# Shaping a nanobody against an Acidobacteriota DUF4198 protein

This site poses a problem of mixed chemistry. On the target, a DUF4198 domain-containing protein from Acidobacteriota, tyrosine rings and prolines lie beside amides, a histidine and charged side chains, spread over strands and loops. A binder has to cover the nonpolar patches without burying polar groups that have no partner.

The binder is a 122-residue nanobody, numbered sequentially along its chain rather than by an antibody scheme. All structures here are computer models, and their effects on binding are predicted, not measured.

Target sequence: MIKRCLLLLSFVTLAAASNFHIDLYQPTIVNGTTLKPGEARLELKENKAVLKQGKTTVEALVKVENAREKFPYTTVGYKEANHQIKDICLAGTTTRLVFE

Starting nanobody: QVQLQESGGGLVQAGGSLRLSCAASGNIIRVLIGGWYRQAPGKEREFVASIARDGTAVYADSVKGRFTISRDNAKNTVYLQMNSLKPEDTAVYYCAVDVYYSGSGSPPQLYWGQGTQVTVSS

Predicted structure:
Amino acid sequence: MIKRCLLLLSFVTLAAASNFHIDLYQPTIVNGTTLKPGEARLELKENKAVLKQGKTTVEALVKVENAREKFPYTTVGYKEANHQIKDICLAGTTTRLVFE
Amino acid sequence: QVQLQESGGGLVQAGGSLRLSCAASGNIIRVLIGGWYRQAPGKEREFVASIARDGTAVYADSVKGRFTISRDNAKNTVYLQMNSLKPEDTAVYYCAVDVYYSGSGSPPQLYWGQGTQVTVSS
């Protein structure tokens, strides 16, 4: 009983969104949608990244990786050919989000 | 580790043209995305243009049709051809590049040039 209640509280806590402010310095394609350079908000829900910029919302599946050290600043990485996002390293966390 | 050499700025009359260059050197394998930003006095830095490795280019609305971004991948160099220049284009222009390192795990990093002044007189 008590462990199940604690697990439910933990699940509710894990289901609560983690919100991050991201500065995009390049046009950035996420799941077929292009985000403009500028501020965006990232909400992480388990293995789904929700990116919001103005009236634009895009969702993408991500693999969550954990670095050994906290990232000192947020970085956005790109794939080889185009403006498609590869990953995000989140400032002040050990969290790296790998897209697609 | 990565150095960006910007050139091509200067003073030009309205309606004139300038070509900016940004050469990346150091321990990089290739430039993934090259871009140009500008900052006028008292204003925030703003996006001008960006070009991906496949040649896909994106422009700010204020420069579409007047500016052309291009790249020479063999030289790790990005160019901005600026035509039909207006006094409103007066700013310090910064090159910004995302670079690729071979191997796993290293995130690409955005590198900035020192800036080059573009002044468009009436």
């Amino acid at each position: 009983m008590i462990k199940r209640c604690l697990l439910l509280l933990s699940f509710v806590t894990l289901a609560a969104a983690s919100n991050f402010h991201i500065d995009l310095y390049q046009p950035t394609i996420v799941n077929g949608t292009t985000l403009k350079p500028g501020e965006a908000r990232l909400e992480l829900k388990e293995n789904k990244a929700v990116l919001k910029q103005g009236k634009t919302t895009v969702e993408a599946l991500v693999k969550v990786e954990n670095a050994r050290e906290k990232f000192p600043y947020t970085t956005v990485g790109y794939k080889e050919a185009n403006h498609q996002i590869k990953d995000i390293c989140l400032a002040g966390t050990t969290t790296r989000l790998v897209f697609e | 580790q990565v150095q960006l050499q910007e050139s091509g700025g200067g003073l030009v009359q309205a309606g004139g043209s300038l070509r900016l260059s940004c050469a990346a050197s150091g321990n990089i394998i290739r430039v993934l995305i090259g871009g140009w930003y500008r900052q006028a006095p008292g204003k925030e830095r703003e996006f001008v243009a960006s070009i991906a490795r496949d040649g896909t280019a994106v422009y700010a609305d204020s420069v579409k049709g007047r500016f052309t971004i291009s790249r020479d991948n063999a030289k790790n160099t990005v160019y901005l051809q600026m035509n039909s220049l207006k006094p409103e284009d007066t700013a310090v222009y910064y090159c910004a590049v995302d670079v690729y390192y071979s191997g796993s795990g290293s995130p690409p990093q955005l590198y900035w040039g020192q800036g080059t002044q573009v002044t468009v007189s009436s």

At the start, the binder's CDR1 and CDR2 loops meet the target's stretch from Tyr78 to His83, while CDR3 reaches target Tyr25, Gln26 and the strands around Gly77. The binder's framework adds Tyr37 and Trp112 against target Tyr25, and Phe47 against target Pro27 and Pro37.

## Round 1: L32F and Q109M

Binder Leu32, in CDR1, rests on target Glu80, and Gln109, in CDR3, hydrogen-bonds to target Tyr73. The L32F/Q109M variant is predicted to be a weaker binder than the starting design, which stays.

Phe32 spreads across target Tyr78, Lys79 and Glu80, but Met109 only grazes Tyr73. The binder also loses Arg30's salt bridge to Glu80 and Arg53's hold on target Ala81. The extra packing apparently fails to repay the lost polar bonds.

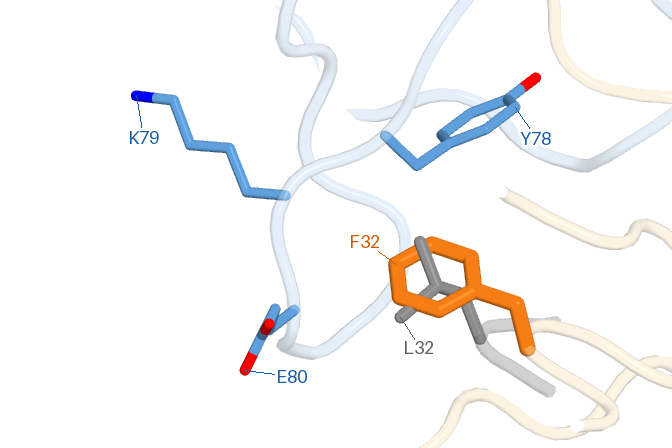
L32F beside target Tyr78, Lys79 and Glu80, with the old side chain gray, the new one orange and target residues blue. The close-ups each come from a single predicted structure, whose polar contacts are dashed; only those that persist from model to model count as bonds in the text.

## Round 2: R30A and R53L

Binder Arg30 (CDR1) and Arg53 (CDR2) both form salt bridges with target Glu80. Arg53 also lies against target Ala81 and hydrogen-bonds to it, backbone to backbone. For this mutant, predicted binding is greatly diminished.

No reliable docked structure emerges, and the swaps are dropped. Removing both positive charges may leave the Glu80 carboxylate without a partner.

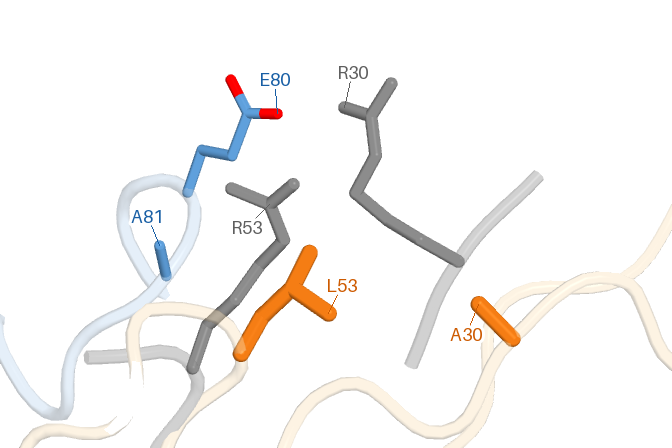
R53L and R30A near target Glu80 and Ala81.

## Round 3: D98E and L110Y

In the binder's CDR3, Asp98 hydrogen-bonds to target Gln26 and leans on Tyr78, while Leu110 sits against target Tyr25. A note on this pair: computed binding goes down sharply, so neither is kept.

The model cannot place the variant with confidence. Glutamate keeps the charge but reaches one carbon farther, and tyrosine is bulkier than leucine, so either could spoil a close fit.

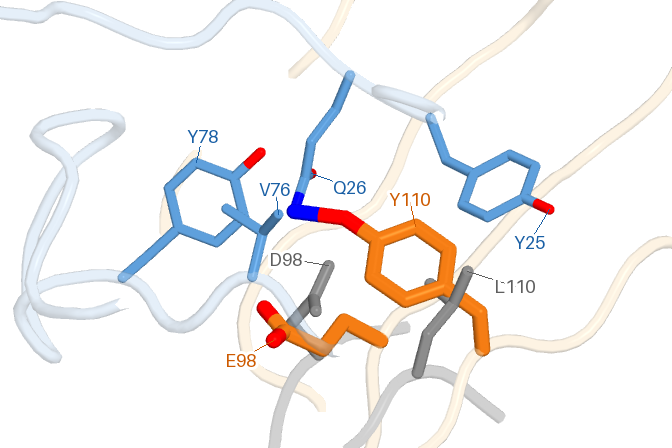
L110Y and D98E with target Tyr25, Gln26, Val76 and Tyr78.

## Round 4: D54E, Y100W and P107G

Binder Asp54 (CDR2) shares a backbone hydrogen bond with target Ala81 and packs against Ala81 and Asn82. In CDR3, Tyr100 just brushes target Glu80, and Pro107 target Thr75. The predicted consequence is much weakened binding, and the starting design stays.

The binding geometry is uncertain. A longer acid could disturb the CDR2 turn, and glycine could loosen CDR3, but the three swaps cannot be separated.

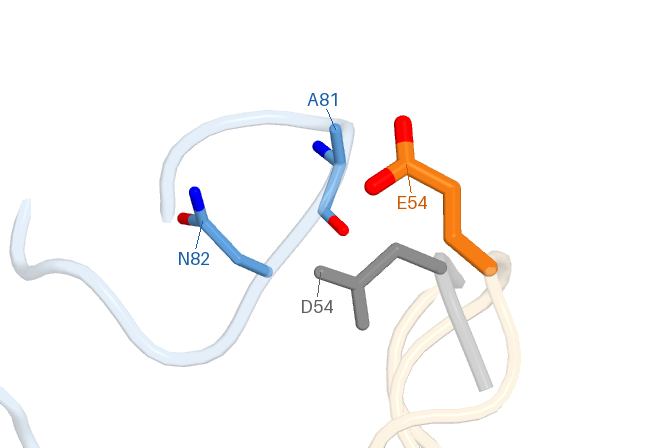
D54E next to target Ala81 and Asn82.

## Round 5: R53Y and A96V

Binder Arg53 holds target Glu80 by a salt bridge and Ala81 through backbone bonding and packing. Ala96, at the base of CDR3, hardly reaches target Gln26. Here is how this variant fares: it is expected to bind the target better, and it becomes the best design so far.

Tyr53 packs against Glu80, while Val96 remains marginal. Binder Ala52 loses its packing on target His83, and Asp54 loses its Ala81 hydrogen bond and Asn82 packing, bonding instead to the backbones of Glu80 and Asn82. The ring may suit this reseated loop, and valine may firm up the nanobody, though the contacts do not clearly explain the gain.

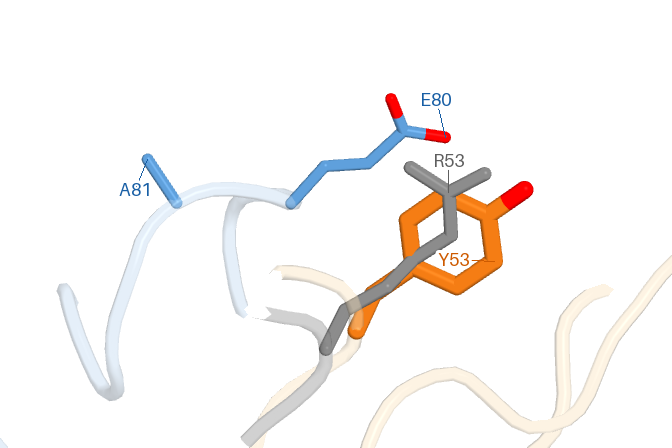
R53Y alongside target Glu80 and Ala81.

## Round 6: L32K and Y53M

Binder Leu32 now touches target Tyr78 and Glu80, and Tyr53 covers Glu80. The L32K/Y53M variant is predicted to be a far weaker binder than the best design so far and is set aside.

It has no trustworthy pose. Lysine might seem a match for Glu80, but it also brings charge toward target Lys79, and methionine lacks the flat face of a ring.

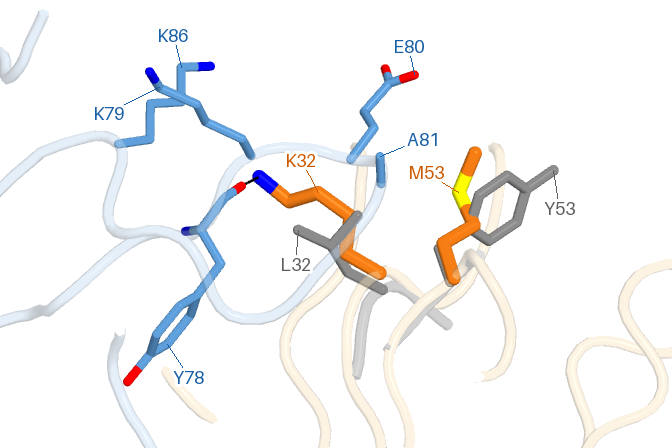
L32K and Y53M with target Tyr78, Lys79, Glu80, Ala81 and Lys86.

## Round 7: I33L, S50L and D98L

Binder Ile33 (CDR1) nestles among target Gln26, Tyr78 and His83. Ser50 (CDR2) hydrogen-bonds to His83, and Asp98 to Gln26. In this mutant, modelled binding is severely diminished, and nothing carries forward.

The complex is too uncertain to read. Leucine side chains cannot hydrogen-bond, so the swaps at 50 and 98 probably strand polar target groups.

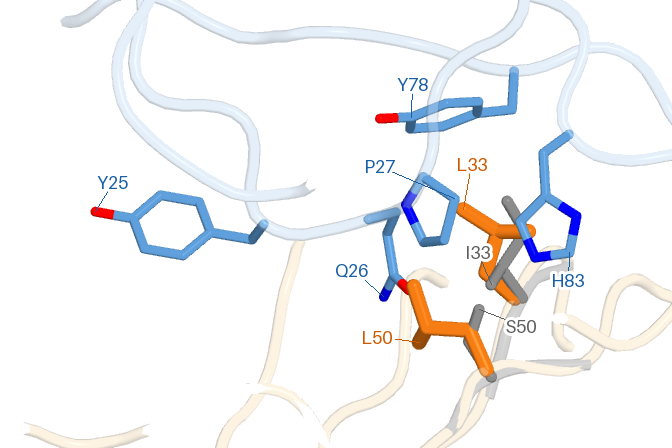
I33L and S50L laid onto the earlier design's pose, with target Tyr25, Gln26, Pro27, Tyr78 and His83.

## Round 8: L32F and D98L

Binder Leu32 contacts target Tyr78 and Glu80, and Asp98 bonds to target Gln26. With these swaps, predicted binding goes down steeply, and both are discarded.

No dependable pose results. Phe32 still docked in round 1, which casts suspicion on the loss of Asp98, although the surrounding sequence differs.

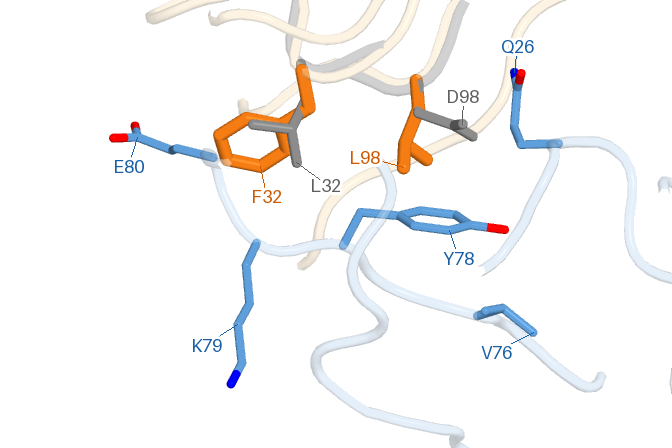
D98L and L32F laid onto the earlier design's pose, with target Gln26, Val76, Tyr78, Lys79 and Glu80.

## Round 9: L32M and D54H

Binder Leu32 lies on target Tyr78 and Glu80. Asp54 packs on target Ala81 and hydrogen-bonds to the backbones of Glu80 and Asn82. The computed consequence is greatly weakened binding, so the round 5 design stays.

The variant finds no convincing position. An imidazole may not fit where the compact aspartate meets the target's backbone, and methionine's share is unknown.

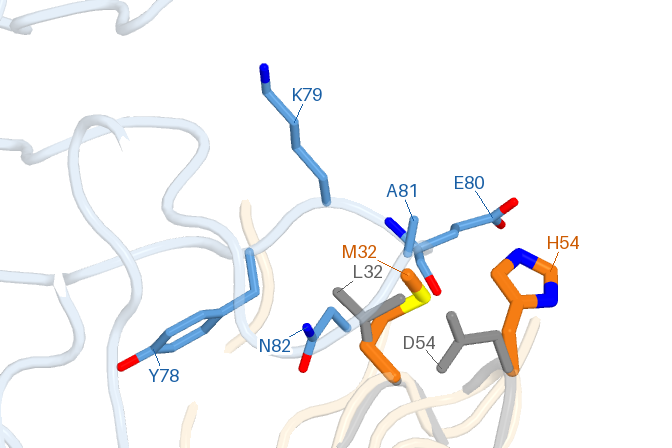
D54H and L32M laid onto the earlier design's pose, with target Tyr78 through Asn82.

## Round 10: I33L, S50Y and V58L

These binder positions surround target His83: Ile33 also touches target Gln26 and Tyr78, Ser50 supplies a hydrogen bond, and Val58 (CDR2) also rests on target Pro27. The upshot is that this variant is expected to bind much worse, and it is dropped.

Its placement is unresolved. Tyrosine retains a hydroxyl but carries it on a large ring, which plausibly crowds His83.

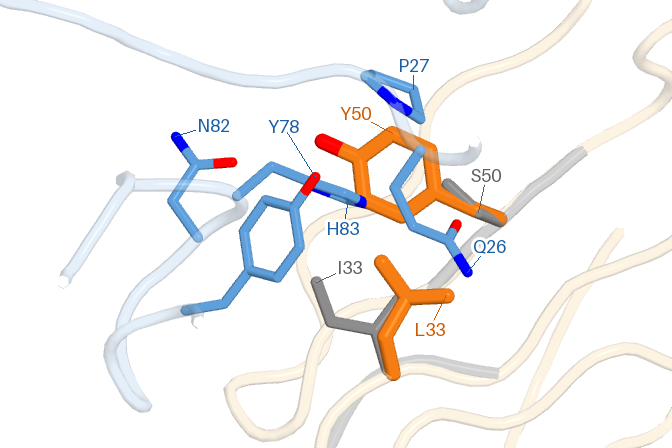
I33L and S50Y laid onto the earlier design's pose, with target Gln26, Pro27, Tyr78, Asn82 and His83.

## Round 11: D54Y and D98S

Binder Asp54 grips the target's Glu80 to Asn82 loop, and Asp98 bonds to target Gln26. The D54Y/D98S variant is predicted to be a much weaker binder than the best design so far, which stays.

The model offers no credible arrangement. Tyrosine may be too large for the turn, and serine too short to replace the carboxylate.

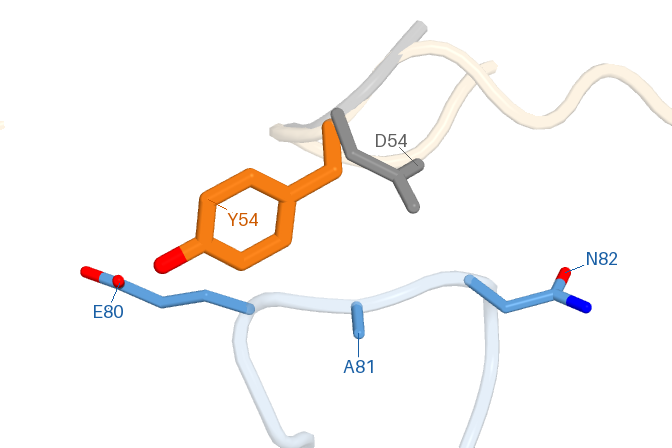
D54Y laid onto the earlier design's pose, with target Glu80, Ala81 and Asn82.

## Round 12: I51L and L110Y

Binder Ile51 (CDR2) scarcely meets target His83, while Leu110 packs against target Tyr25. For this mutant, predicted binding is strongly diminished, and the swaps are left behind.

The nanobody docks differently, with neither new residue in lasting contact with the target. As in round 3, Tyr110 may be too bulky beside Tyr25, but it is never tested alone.

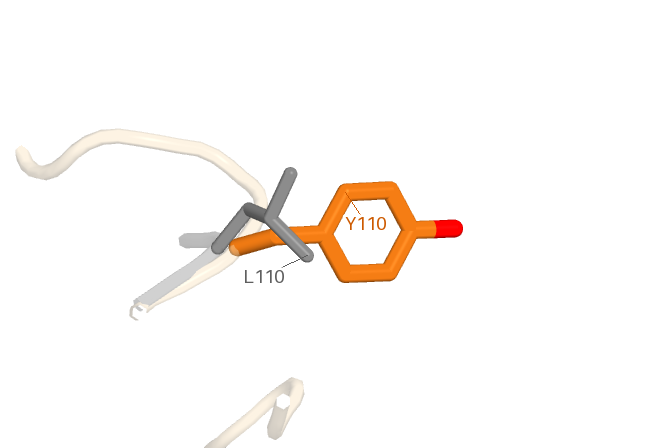
L110Y, with the earlier binder laid onto the variant's pose and no target residues drawn.

## Round 13: S50K, I51F and D98E

Binder Ser50 hydrogen-bonds to target His83, Ile51 skims that residue, and Asp98 bonds to target Gln26. A note on this trio: computed binding goes down a long way, and none is retained.

No pose can be trusted. All three side chains grow, suggesting that there is little spare room around these positions.

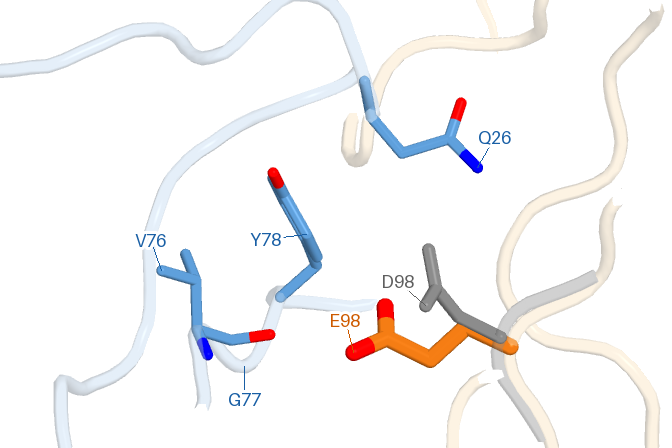
D98E laid onto the earlier design's pose, with target Gln26, Val76, Gly77 and Tyr78.

## Round 14: V58I and Y100E

Binder Val58 packs against target Pro27 and His83, while Tyr100 has no persistent target contact. The predicted consequence is strengthened binding, making this the best design so far.

Ile58 keeps both partners, Glu100 finds no steady one, and binder Leu32 loses its packing on target Tyr78 and Glu80. Isoleucine adds a carbon while keeping valine's branch near the backbone, which may fill the space better. The contacts alone do not account for the gain.

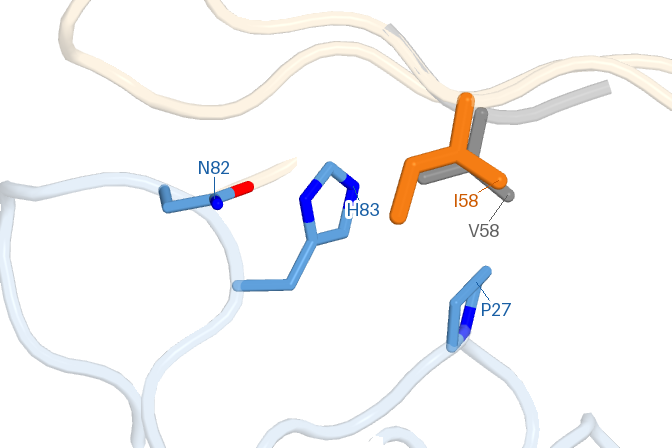
V58I with target Pro27, Asn82 and His83.

## Round 15: I28S, L32I and Q109T

Binder Leu32 now only grazes target Tyr78, and neither Ile28 (CDR1) nor Gln109 holds a steady contact. As it turns out, this variant is expected to bind the target better, and all three swaps carry forward.

Ile32 packs on Tyr78, while Ser28 and Thr109 make no lasting contact. Binder Ser50 gains a hydrogen bond to target Gln26 and packing against Pro27 and His83. This suggests a snugger seating, though no single swap can claim it.

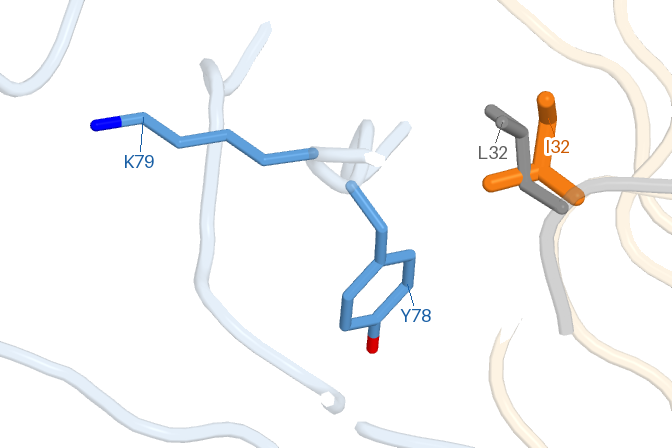
L32I beside target Tyr78 and Lys79.

## Round 16: R30K, S50E and Y53L

Binder Arg30 and Tyr53 both lie against target Glu80, with Arg30 forming a salt bridge. Ser50 bonds to target Gln26 and His83 and touches Pro27. This variant is predicted to be a far weaker binder than the best design so far and is not kept.

Its docking is unreliable. Glutamate would probably force a charge into serine's small space, while the other swaps alter both side chains that flank Glu80.

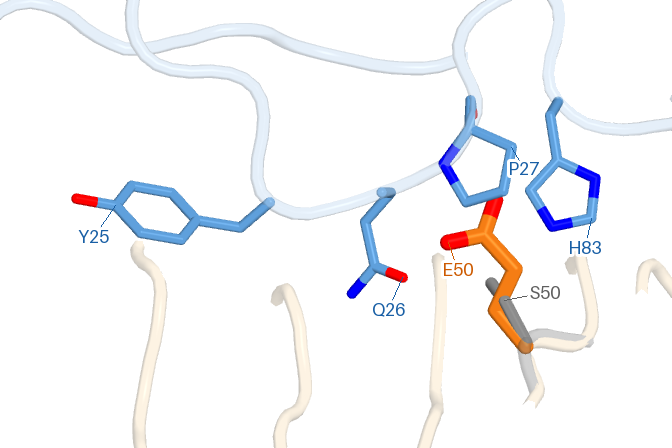
S50E laid onto the earlier design's pose, with target Tyr25, Gln26, Pro27 and His83.

## Round 17: T56D and P107D

Binder Thr56 (CDR2) rests on target Asn82, and Pro107 now packs against target Thr75 and Cys89. In this mutant, modelled binding is diminished, so the round 15 design stays.

Asp56 keeps Asn82 and adds a hydrogen bond to target His83, but Asp107 merely brushes target Tyr73. Binder Ser50 loses its Gln26 bond and its packing on Pro27 and His83. The lost contacts seem to outweigh the new bond.

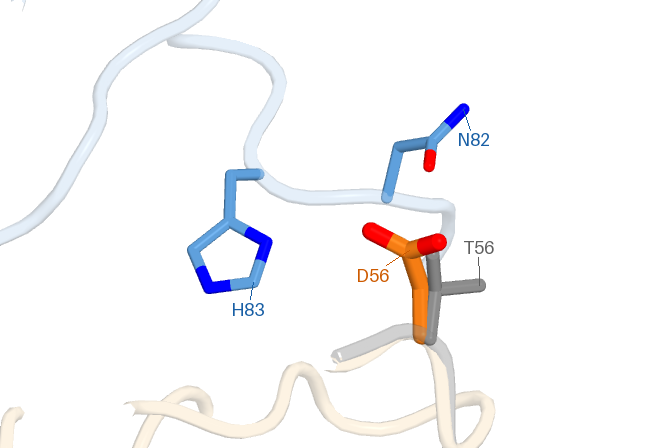
T56D near target Asn82 and His83.

## Round 18: I33A and D54T

Binder Ile33 fills the space among target Gln26, Tyr78 and His83. Asp54 packs on target Glu80 and Ala81 and bonds to the loop's backbone. With this pair, predicted binding goes down heavily, and both swaps are dropped.

No clear pose appears. Alanine likely leaves a cavity, and threonine lacks aspartate's shape and charge.

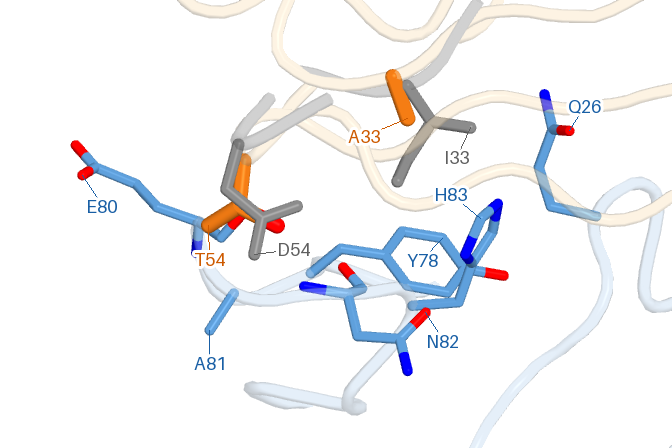
D54T and I33A laid onto the earlier design's pose, with target Gln26, Tyr78 and Glu80 through His83.

## Round 19: I51D and D54N

Binder Ile51 has only a glancing contact with target His83, while Asp54 lies along target Glu80 to Asn82. The computed consequence is greatly weakened binding, and neither swap is kept.

The pose remains in doubt. Asparagine nearly matches aspartate's shape, so charge may matter at 54. However, position 51 usually faces a nanobody's core, where an acid could upset the fold.

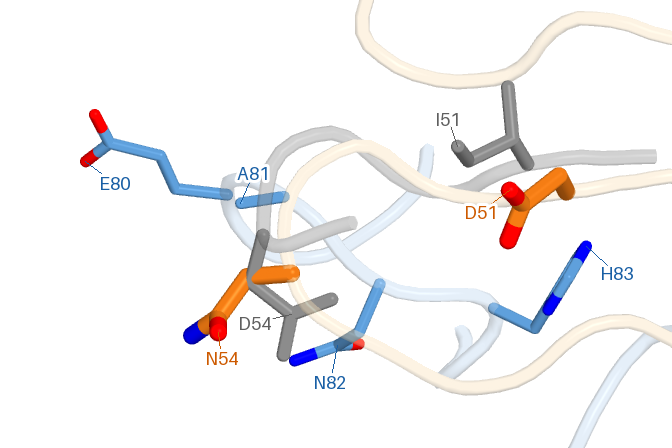
D54N and I51D with target Glu80, Ala81, Asn82 and His83.

## The resulting design

The best design overall comes from round 15 and carries I28S, L32I, R53Y, V58I, A96V, Y100E and Q109T. It is predicted to bind far better than the start, with a confidently modelled interface. In this model, binder Glu100 forms a salt bridge with target Lys86, a contact not steadily seen when it was introduced.

Final sequence: QVQLQESGGGLVQAGGSLRLSCAASGNSIRVIIGGWYRQAPGKEREFVASIAYDGTAIYADSVKGRFTISRDNAKNTVYLQMNSLKPEDTAVYYCVVDVEYSGSGSPPTLYWGQGTQVTVSS

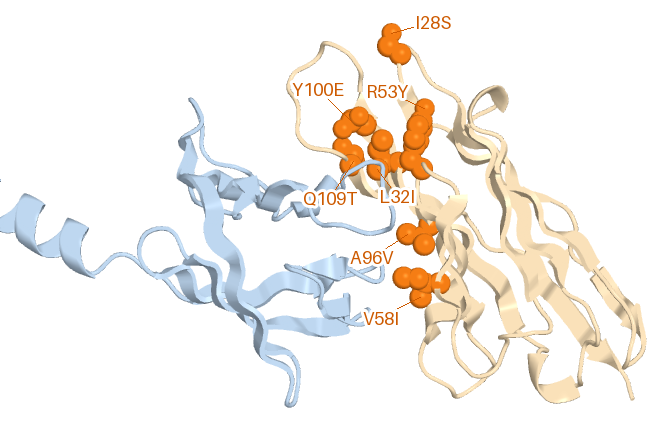
The whole final complex, with the target pale blue, the binder pale orange and side chains that differ from the start as orange spheres.

## What this target wants

The predictions favor compact, branched hydrophobic residues around target Pro27, Tyr78 and His83, with isoleucine at binder positions 32, 33 and 58. They also favor short polar side chains: Ser50 for target Gln26 and His83, Asp98 for Gln26, and Asp54 against the Glu80 to Asn82 loop. Every variant replacing one of these three is predicted to bind far worse, although each also carries other swaps.

Target Glu80 appears best served by binder Arg30 for charge and Tyr53 for packing, and target Lys86 by an acid at 100. The nonpolar supports stay throughout: binder Tyr37, Leu110 and Trp112 on target Tyr25, Phe47 on Pro27 and Pro37, and Pro107 and Pro108 on the strands carrying Thr75, Gly77 and Cys89.

The predictions argue against added bulk at binder positions 50 and 110, replacing Ile51 or Pro107, and stripping Glu80 of its partners. Even conservative swaps, such as aspartate to glutamate or isoleucine to leucine, warrant caution at this closely fitted site.